# Minibinder mutations against ribosomal RNA small subunit methyltransferase G

Target, from Bacteroidota (possibly one domain of the protein): MELIKKYFPNLDSYTEDKLSQLGDLYTEWNAKINVISRKDMDHFYERHVLHSLSIASFIQFEKGTQILDVGCGGGFPSIPLAIMYPDCQFHSIDSIGKKIKVVKGVAEALGLKNLTAEQVRVENHPKQYDFIISRAVTAFPAFVSLCQNKILQKNNNAISNGIIYLKGGDFDEELKNFKKRASVTPLGTYFEEEFFETKKIIHLSM

Starting minibinder, 73 residues: NPGLSERERRRARRKELRPIFDALIAQFEFVVSQPEVRSGDKSTALGRALQAAHDSLLVQIQEVSDEIQALLQ

Computed backbone of the complex, before any changes:
């Protein structure tokens, strides 16, 4: 939790309290349903919470923004962001029901009123959102194809509606056909830790 | 390009893989746009075949993407 306060020093008491509970909640749930590796649990606030909150360094979502987390796993990036943005609406989906059970359990324990979760494949999910967020491993052009027709056209935020994707490594080849609509923000511009040296946010306007 | 360095061999392989990756993406875009895939309906032979193609293309796309990424490291 100290690492989060390093980069977000002015959290209100609501946000700080709920973010501080995540470590124990995920330790408890991960003992039942293994959604986080042991190595990642040893670095939980760095690798999952702060990594998820990099989107909060990238954009300040306007009130009422509707956000879909595709391939949410155990609730990343959506749960930390739902805590940070209580006036935005988050929907978390994954094809694996055990992952959704963890998301629902954590959200319930925190009393989150702005996050819902559903076991569904994204291609079978017809609803539309201002943004789709993801930390999935799917190749970016395939991910874009899965998200077709799921973006609301009316822009109400500082950046265009579309995809906000957490990516590691060098993916310039995957982005080649998206140059005009995509931006890449290295997470090293926000965070000093070595873990983030190769991490990026990709924003695709849709 | 006889006598290619390791760096040059990696670049050549990435160039070879790029059109394969692009073709797989185009096929995937077509398949994922079909009503049977969007509905998740597996009650028909066509629906089952399209779902199988969808899943197979994702695996192939990920395999090619992983190879390209390994060649960049």
């Amino acid at each position: 939790m100290e690492l989060i306060k390093k980069y977000f020093p002015n959290l209100d008491s609501y946000t700080e309290d709920k973010l501080s509970q995540l470590g124990d909640l995920y330790t408890e749930w991960n003992a039942k349903i293994n959604v986080i590796s042991r190595k990642d649990m040893d670095h939980f606030y760095e690798r999952h919470v702060l990594h998820s909150l990099s989107i909060a360094s990238f954009i300040q979502f306007e009130k009422g923004t509707q956000i879909l987390d595709v391939g949410c796993g155990g609730g990343f990036p959506s749960i930390p962001l739902a805590i940070m943005y209580p006036d935005c609406q988050f929907h978390s989906i994954d094809s694996i029901g055990k992952k959704i059970k963890v998301v629902k359990g954590v959200a319930e324990a925190l009393g989150l009123k702005n996050l819902t979760a559903e076991q569904v494949r994204v291609e079978n999910h017809p609803k539309q959102y201002d943004f789709i967020i993801s930390r999935a491993v799917t190749a970016f052009p395939a991910f874009v194809s899965l998200c077709q027709n799921k973006i609301l056209q009316k822009n109400n935020n500082a950046i265009s509606n579309g995809i906000i994707y957490l990516k590691g490594g060098d993916f310039d080849e995957e982005l080649k056909n998206f140059k005009k609509r995509a931006s890449v923000t290295p997470l090293g511009t926000y965070f000093e830790e070595e873990f983030f040296e190769t991490k990026k946010i990709i924003h695709l306007s849709m | 390009n006889p006598g290619l360095s390791e760096r040059e061999r990696r670049r050549a392989r990435r160039k070879e893989l790029r059109p394969i990756f692009d073709a797989l993406i185009a096929q995937f875009e077509f398949v994922v746009s079909q009503p049977e895939v969007r509905s998740g309906d597996k009650s028909t032979a066509l629906g089952r075949a399209l779902q199988a193609a969808h899943d197979s293309l994702l695996v192939q796309i990920q395999e090619v993407s992983d190879e390209i990424q390994a060649l960049l490291q």

The site on the target had a largely nonpolar patch formed by A139, P141, A142 and L146. Polar groups flanked it, with R121, E123 and N124 in one cluster and D170, E173, E174 and K176 in another. The binder laid F21, I25, F28 and V32 of helix 1 across the patch, reached target N124 with the backbone of helix 2, and made several polar contacts from helix 3.

All structures here were generated by a model, and the effects on binding were predicted by scoring them, not measured. Each mutant was compared with the baseline, meaning the best design up to that point.

## 1. D22→R

Binder D22, in helix 1, only grazed target N177. With arginine in its place, the design was less likely to bind, by the model.

The mutant could not be placed reliably on the target, so its contacts offered no explanation. One possibility is that a new positive charge sat poorly one helical turn from binder R18 and close to target K176. The starting design remained the baseline.

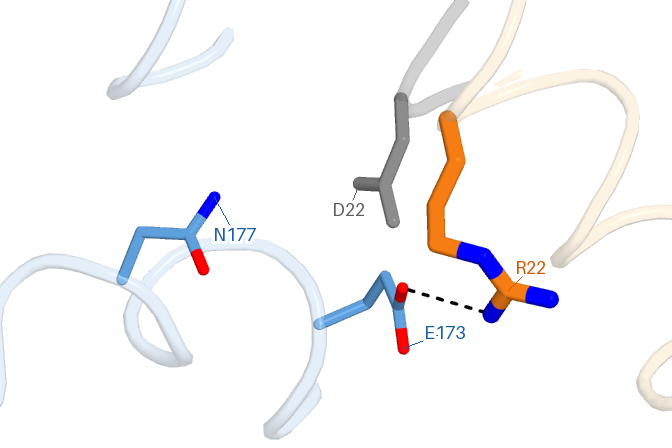
Binder D22→R near target E173 and N177, with the old side chain in gray, the new one in orange and target residues in blue. The close-ups each come from a single predicted structure, whose polar contacts are dashed; the description keeps to bonds found in a majority of the models.

## 2. D55→P

In helix 3, binder D55 formed a salt bridge with target R121. Changing it to proline was a predicted loss.

Again the model settled on no dependable arrangement of the two chains. Proline has no charge to offer R121 and lacks the backbone NH that a helix needs, so either the missing ion pair or a distorted helix could have been responsible. D55 was kept.

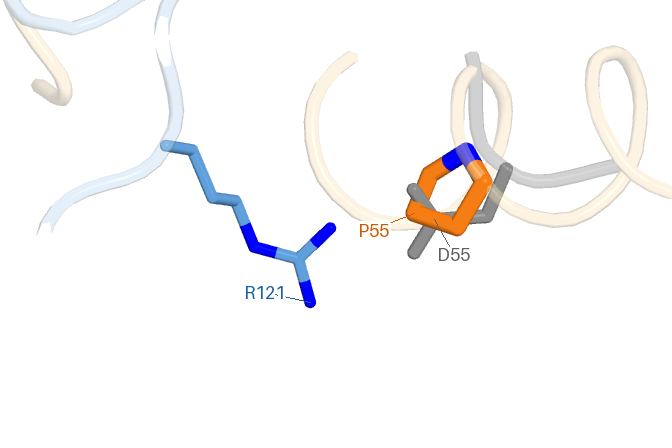
Binder D55→P beside target R121.

## 3. R18→N

Binder R18, in helix 1, made a salt bridge with target E173, hydrogen-bonded to its backbone and lay against target K176. Predicted affinity increased when asparagine replaced it.

N18 simply rested against E173. Binder D22 now formed a salt bridge with K176, though it also came close to the like charge of E173. Removing a long, positive side chain from beside K176 may have freed that lysine to pair with D22. R18→N entered the baseline.

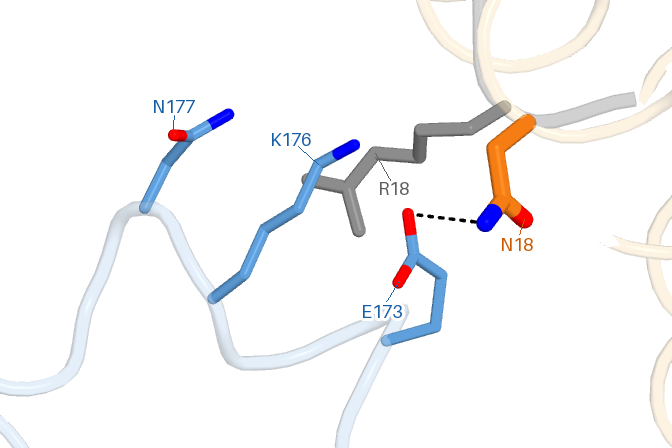
Binder R18→N with target E173, K176 and N177.

## 4. Q51→R

Binder Q51, in helix 3, had only marginal contact with target R121 and E123. The arginine mutant was superior by the score.

R51 lay along both residues, formed a salt bridge with E123 and hydrogen-bonded to target N124. Its reach probably let it engage a cluster that glutamine had hardly used. That appeared to outweigh both its nearness to the positive R121 and the loss of a hydrogen bond from binder H54 to R121. Q51→R was carried forward alongside R18→N.

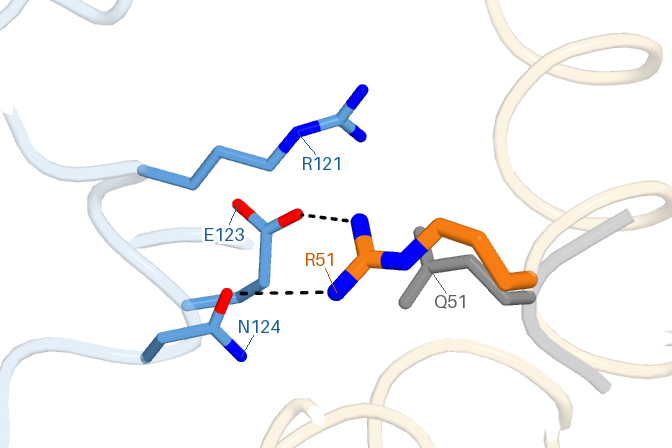
Binder Q51→R among target R121, E123 and N124.

## 5. R51→D

This mutation reversed the charge of binder R51, which was in contact with target R121, E123 and N124. Predicted affinity decreased.

D51 formed a salt bridge with R121 but made none of arginine's other contacts, and binder Q62 lost its hydrogen bond to the backbone of target A139. Binder D55 already paired with R121, so a second short acid probably added too little to make up for these losses. R51 stayed.

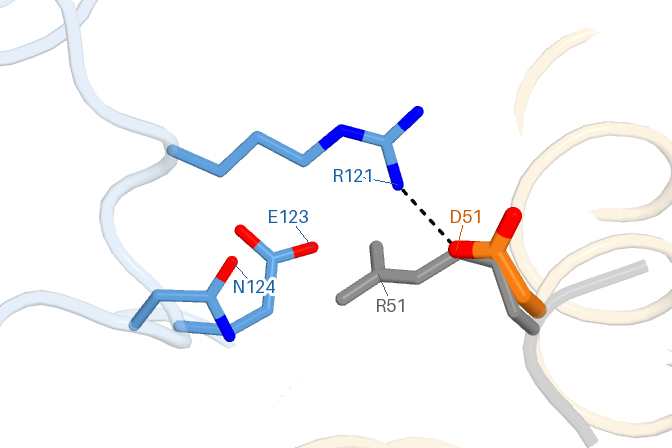
Binder R51→D with target R121, E123 and N124.

## 6. I25→F

Binder I25, in helix 1, sat against target P141 and A142 in the nonpolar patch. Phenylalanine here brought a large predicted loss.

F25 touched only P141. Binder F21 came away from target A139 and E174, and binder V32 from target S145, while binder Q62 picked up a contact with target T138. The changes on both sides of position 25 suggested that the ring was too bulky and had disturbed the seating of helix 1. The baseline kept I25.

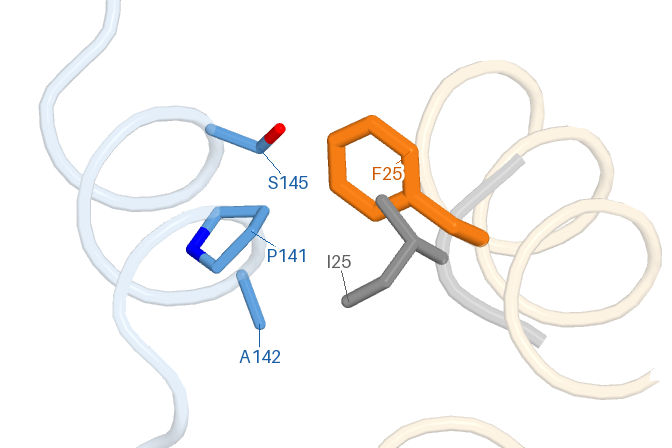
Binder I25→F over target P141, A142 and S145.

## 7. L58→Q

Binder L58, in helix 3, lightly brushed target T138 and A142. By the score, the glutamine mutant was inferior.

Q58 made only a faint contact with target L146, so the contacts explained little. Leucine may have helped exclude water beside the nonpolar patch or supported the binder's own core, and an amide would do either job less well. L58 was retained.

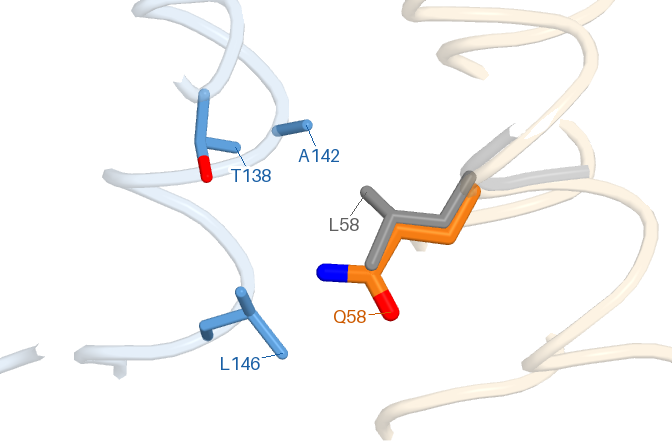
Binder L58→Q near target T138, A142 and L146.

## 8. F21→Y

In helix 1, the ring of binder F21 nestled against target A139, P141 and E174. Tyrosine, which adds only a hydroxyl, made the design much less likely to bind, by the model.

Y21 kept contact with A139 alone and gained no hydrogen bond to the target. The space probably had neither room nor a partner for the hydroxyl, forcing the ring out of position. The mutation was dropped.

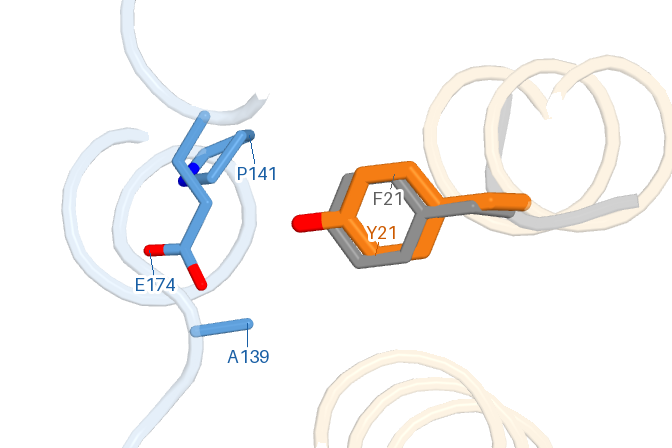
Binder F21→Y against target A139, P141 and E174.

## 9. Q69→L

Binder Q69, late in helix 3, hydrogen-bonded to the backbone of target D170. Predicted affinity decreased sharply with leucine.

L69 merely skimmed target D170 and E174. Leucine is close to glutamine in size but its side chain cannot hydrogen-bond, so the mutation likely removed an anchor and left a nonpolar group in acidic surroundings. Q69 remained.

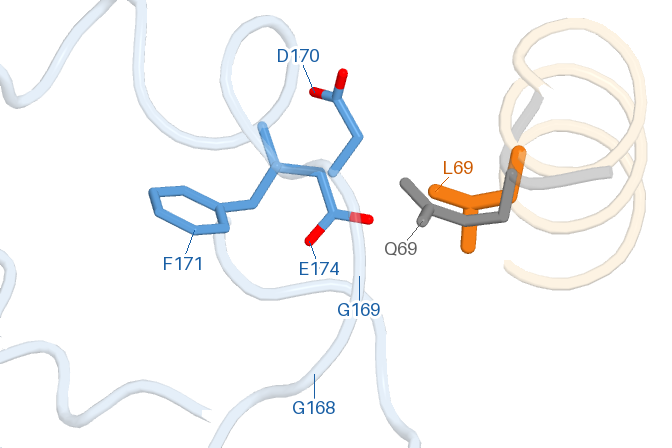
Binder Q69→L beside target G169, D170, F171 and E174.

## 10. G40→T

Binder G40, in the loop after helix 2, was just within reach of target N124. The threonine mutant was far inferior by the score.

T40 had the same slight contact, so the interface did not account for the result. Glycine can adopt backbone angles that a β-branched residue disfavors, and this loop may have depended on them. The baseline was unchanged.

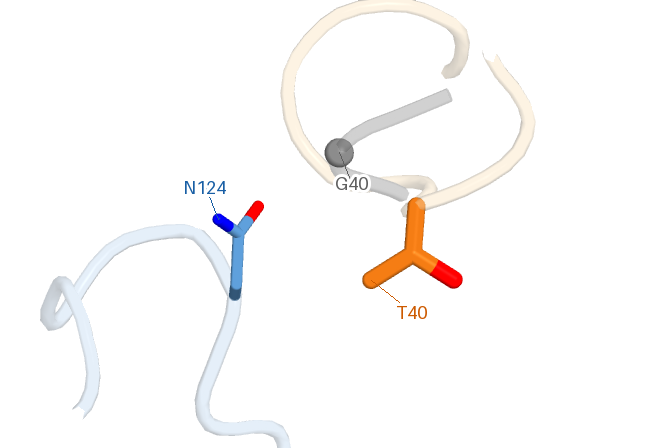
Binder G40→T next to target N124.

## 11. R38→M

Binder R38, in helix 2, hydrogen-bonded through its backbone to target N124. Substituting methionine resulted in a large predicted loss.

M38 retained only glancing contact with target E123 and N124. The backbone bond was gone, as was the bond from binder R51 to N124. Methionine has the same backbone groups as arginine, so the effect was probably indirect, with the arginine side chain helping to hold this segment in position. R38 was kept.

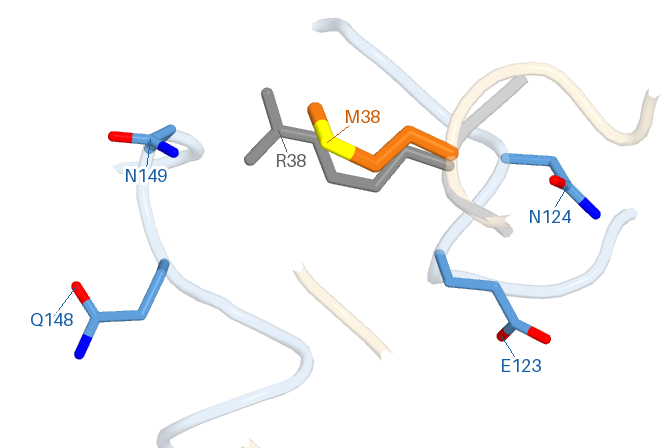
Binder R38→M with target E123, N124, Q148 and N149.

## 12. H54→L

Binder H54, in helix 3, made a hydrogen bond to target E123. With leucine there, the design was more likely to bind, by the model.

L54 leaned against E123, and binder V32 gained contact with target L146. Binder R51 lost its salt bridge to E123, binder F21 its contact with target E174, and binder F28 its contact with target S145. A tally of contacts would not have suggested a gain. Position 54 may have been sheltered enough that nonpolar packing was worth more than a partly buried hydrogen bond. H54→L joined R18→N and Q51→R in the baseline.

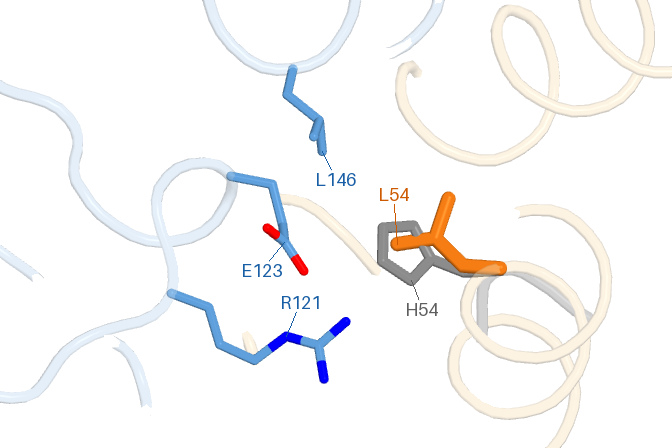
Binder H54→L near target R121, E123 and L146.

## 13. D22→R

This mutation was revisited on a baseline carrying N18, R51 and L54, where binder D22 paired with target K176 and lay near the like charge of target E173. Predicted affinity was about unchanged.

R22 reversed the arrangement, resting against E173 in a salt bridge while facing the like charge of K176. Binder F21 gained contacts with target F171, E173 and E174, but binder S65 lost its hydrogen bond to E174 and binder L72 left target D170. These trades seemed to cancel. The absence of R18 may explain why arginine was tolerated here but not in mutant 1, although the backgrounds also differed at 51 and 54. D22 stayed.

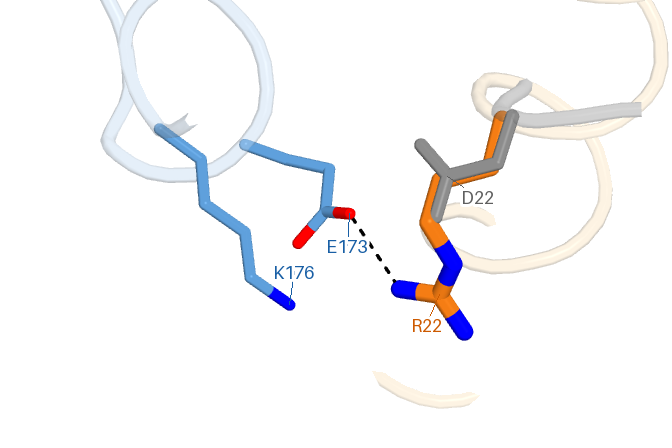
Binder D22→R between target E173 and K176.

## 14. I25→F

Phenylalanine was also retried at binder I25, which still contacted target P141 and A142. The model rated this mutant far less likely to bind.

F25 reached both residues this time, and binder F28 and E29 gained contacts with target S145, the latter a hydrogen bond. However, binder F21 lost target P141, binder D22 lost its salt bridge to target K176, and binder V32 lost S145. As in mutant 6, the larger side chain appeared to fit only by displacing its helix 1 neighbors. I25 was retained.

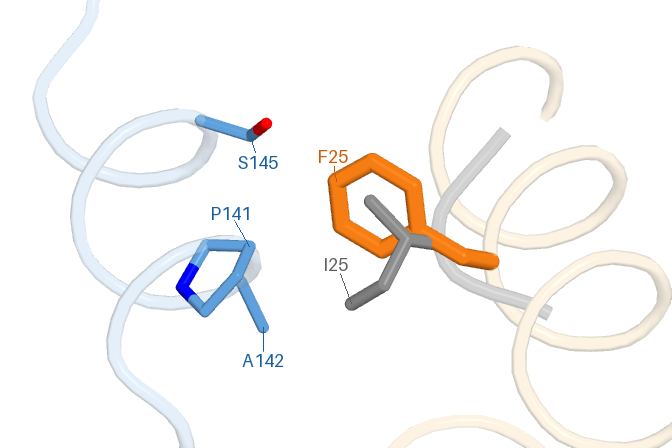
Binder I25→F with target P141, A142 and S145.

## 15. L54→F

Binder L54 rested against target E123. Enlarging it to phenylalanine left the design about level by the score.

F54 touched E123 and extended to target L146. The salt bridge from binder R51 to E123 returned, while binder V32 lost target S145. Position 54 seemed to accommodate either nonpolar side chain, with no clear benefit from the extra size. The baseline kept L54.

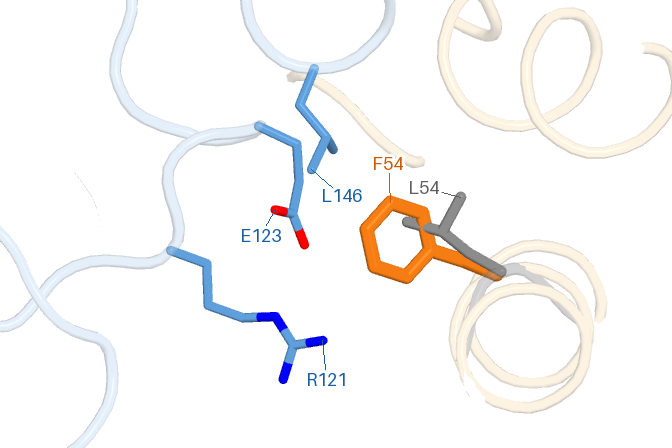
Binder L54→F with target R121, E123 and L146.

## Final design

The best design carried R18→N, Q51→R and H54→L. It was far superior to the start by the score, and its interface was predicted with confidence.

Final sequence: NPGLSERERRRARRKELNPIFDALIAQFEFVVSQPEVRSGDKSTALGRALRAALDSLLVQIQEVSDEIQALLQ

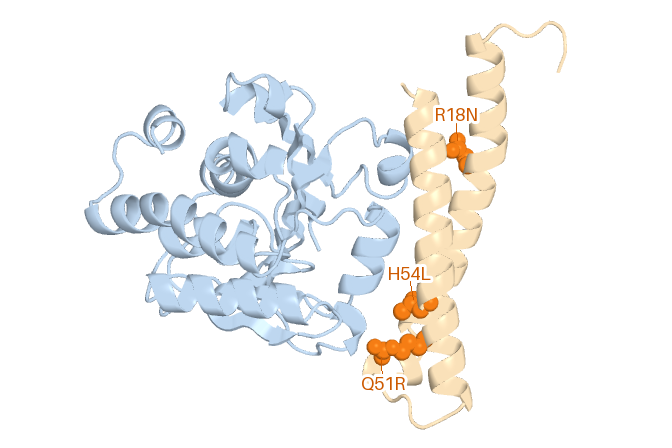
The final complex, with the target in pale blue, the binder in pale orange and the side chains that differ from the start as orange spheres.

## What the predictions favored

At the target's nonpolar patch, the predictions favored a close fit, with phenylalanine at binder position 21, isoleucine at 25 and leucine nearby at 58. A hydroxyl at 21 or a ring at 25 brought large predicted losses. Binder F28 and V32 covered the rest of the patch but were not varied.

Around target R121, E123 and N124, the model preferred a long, positive side chain at binder 51 and a nonpolar one, leucine or phenylalanine, at 54. It also favored keeping D55 opposite R121, and R38 and G40 near N124. An acid at 51, proline at 55, methionine at 38 and threonine at 40 were the changes to avoid.

Near target E173 and K176, the small, neutral asparagine was preferred to arginine at binder 18, and in the later background either aspartate or arginine was tolerated at 22. Helix 3 met the target through hydrogen bonds from binder Q62, S65 and Q69. Only Q69 was tested, and the predictions strongly favored keeping its amide, rather than a nonpolar group, facing the backbone of target D170.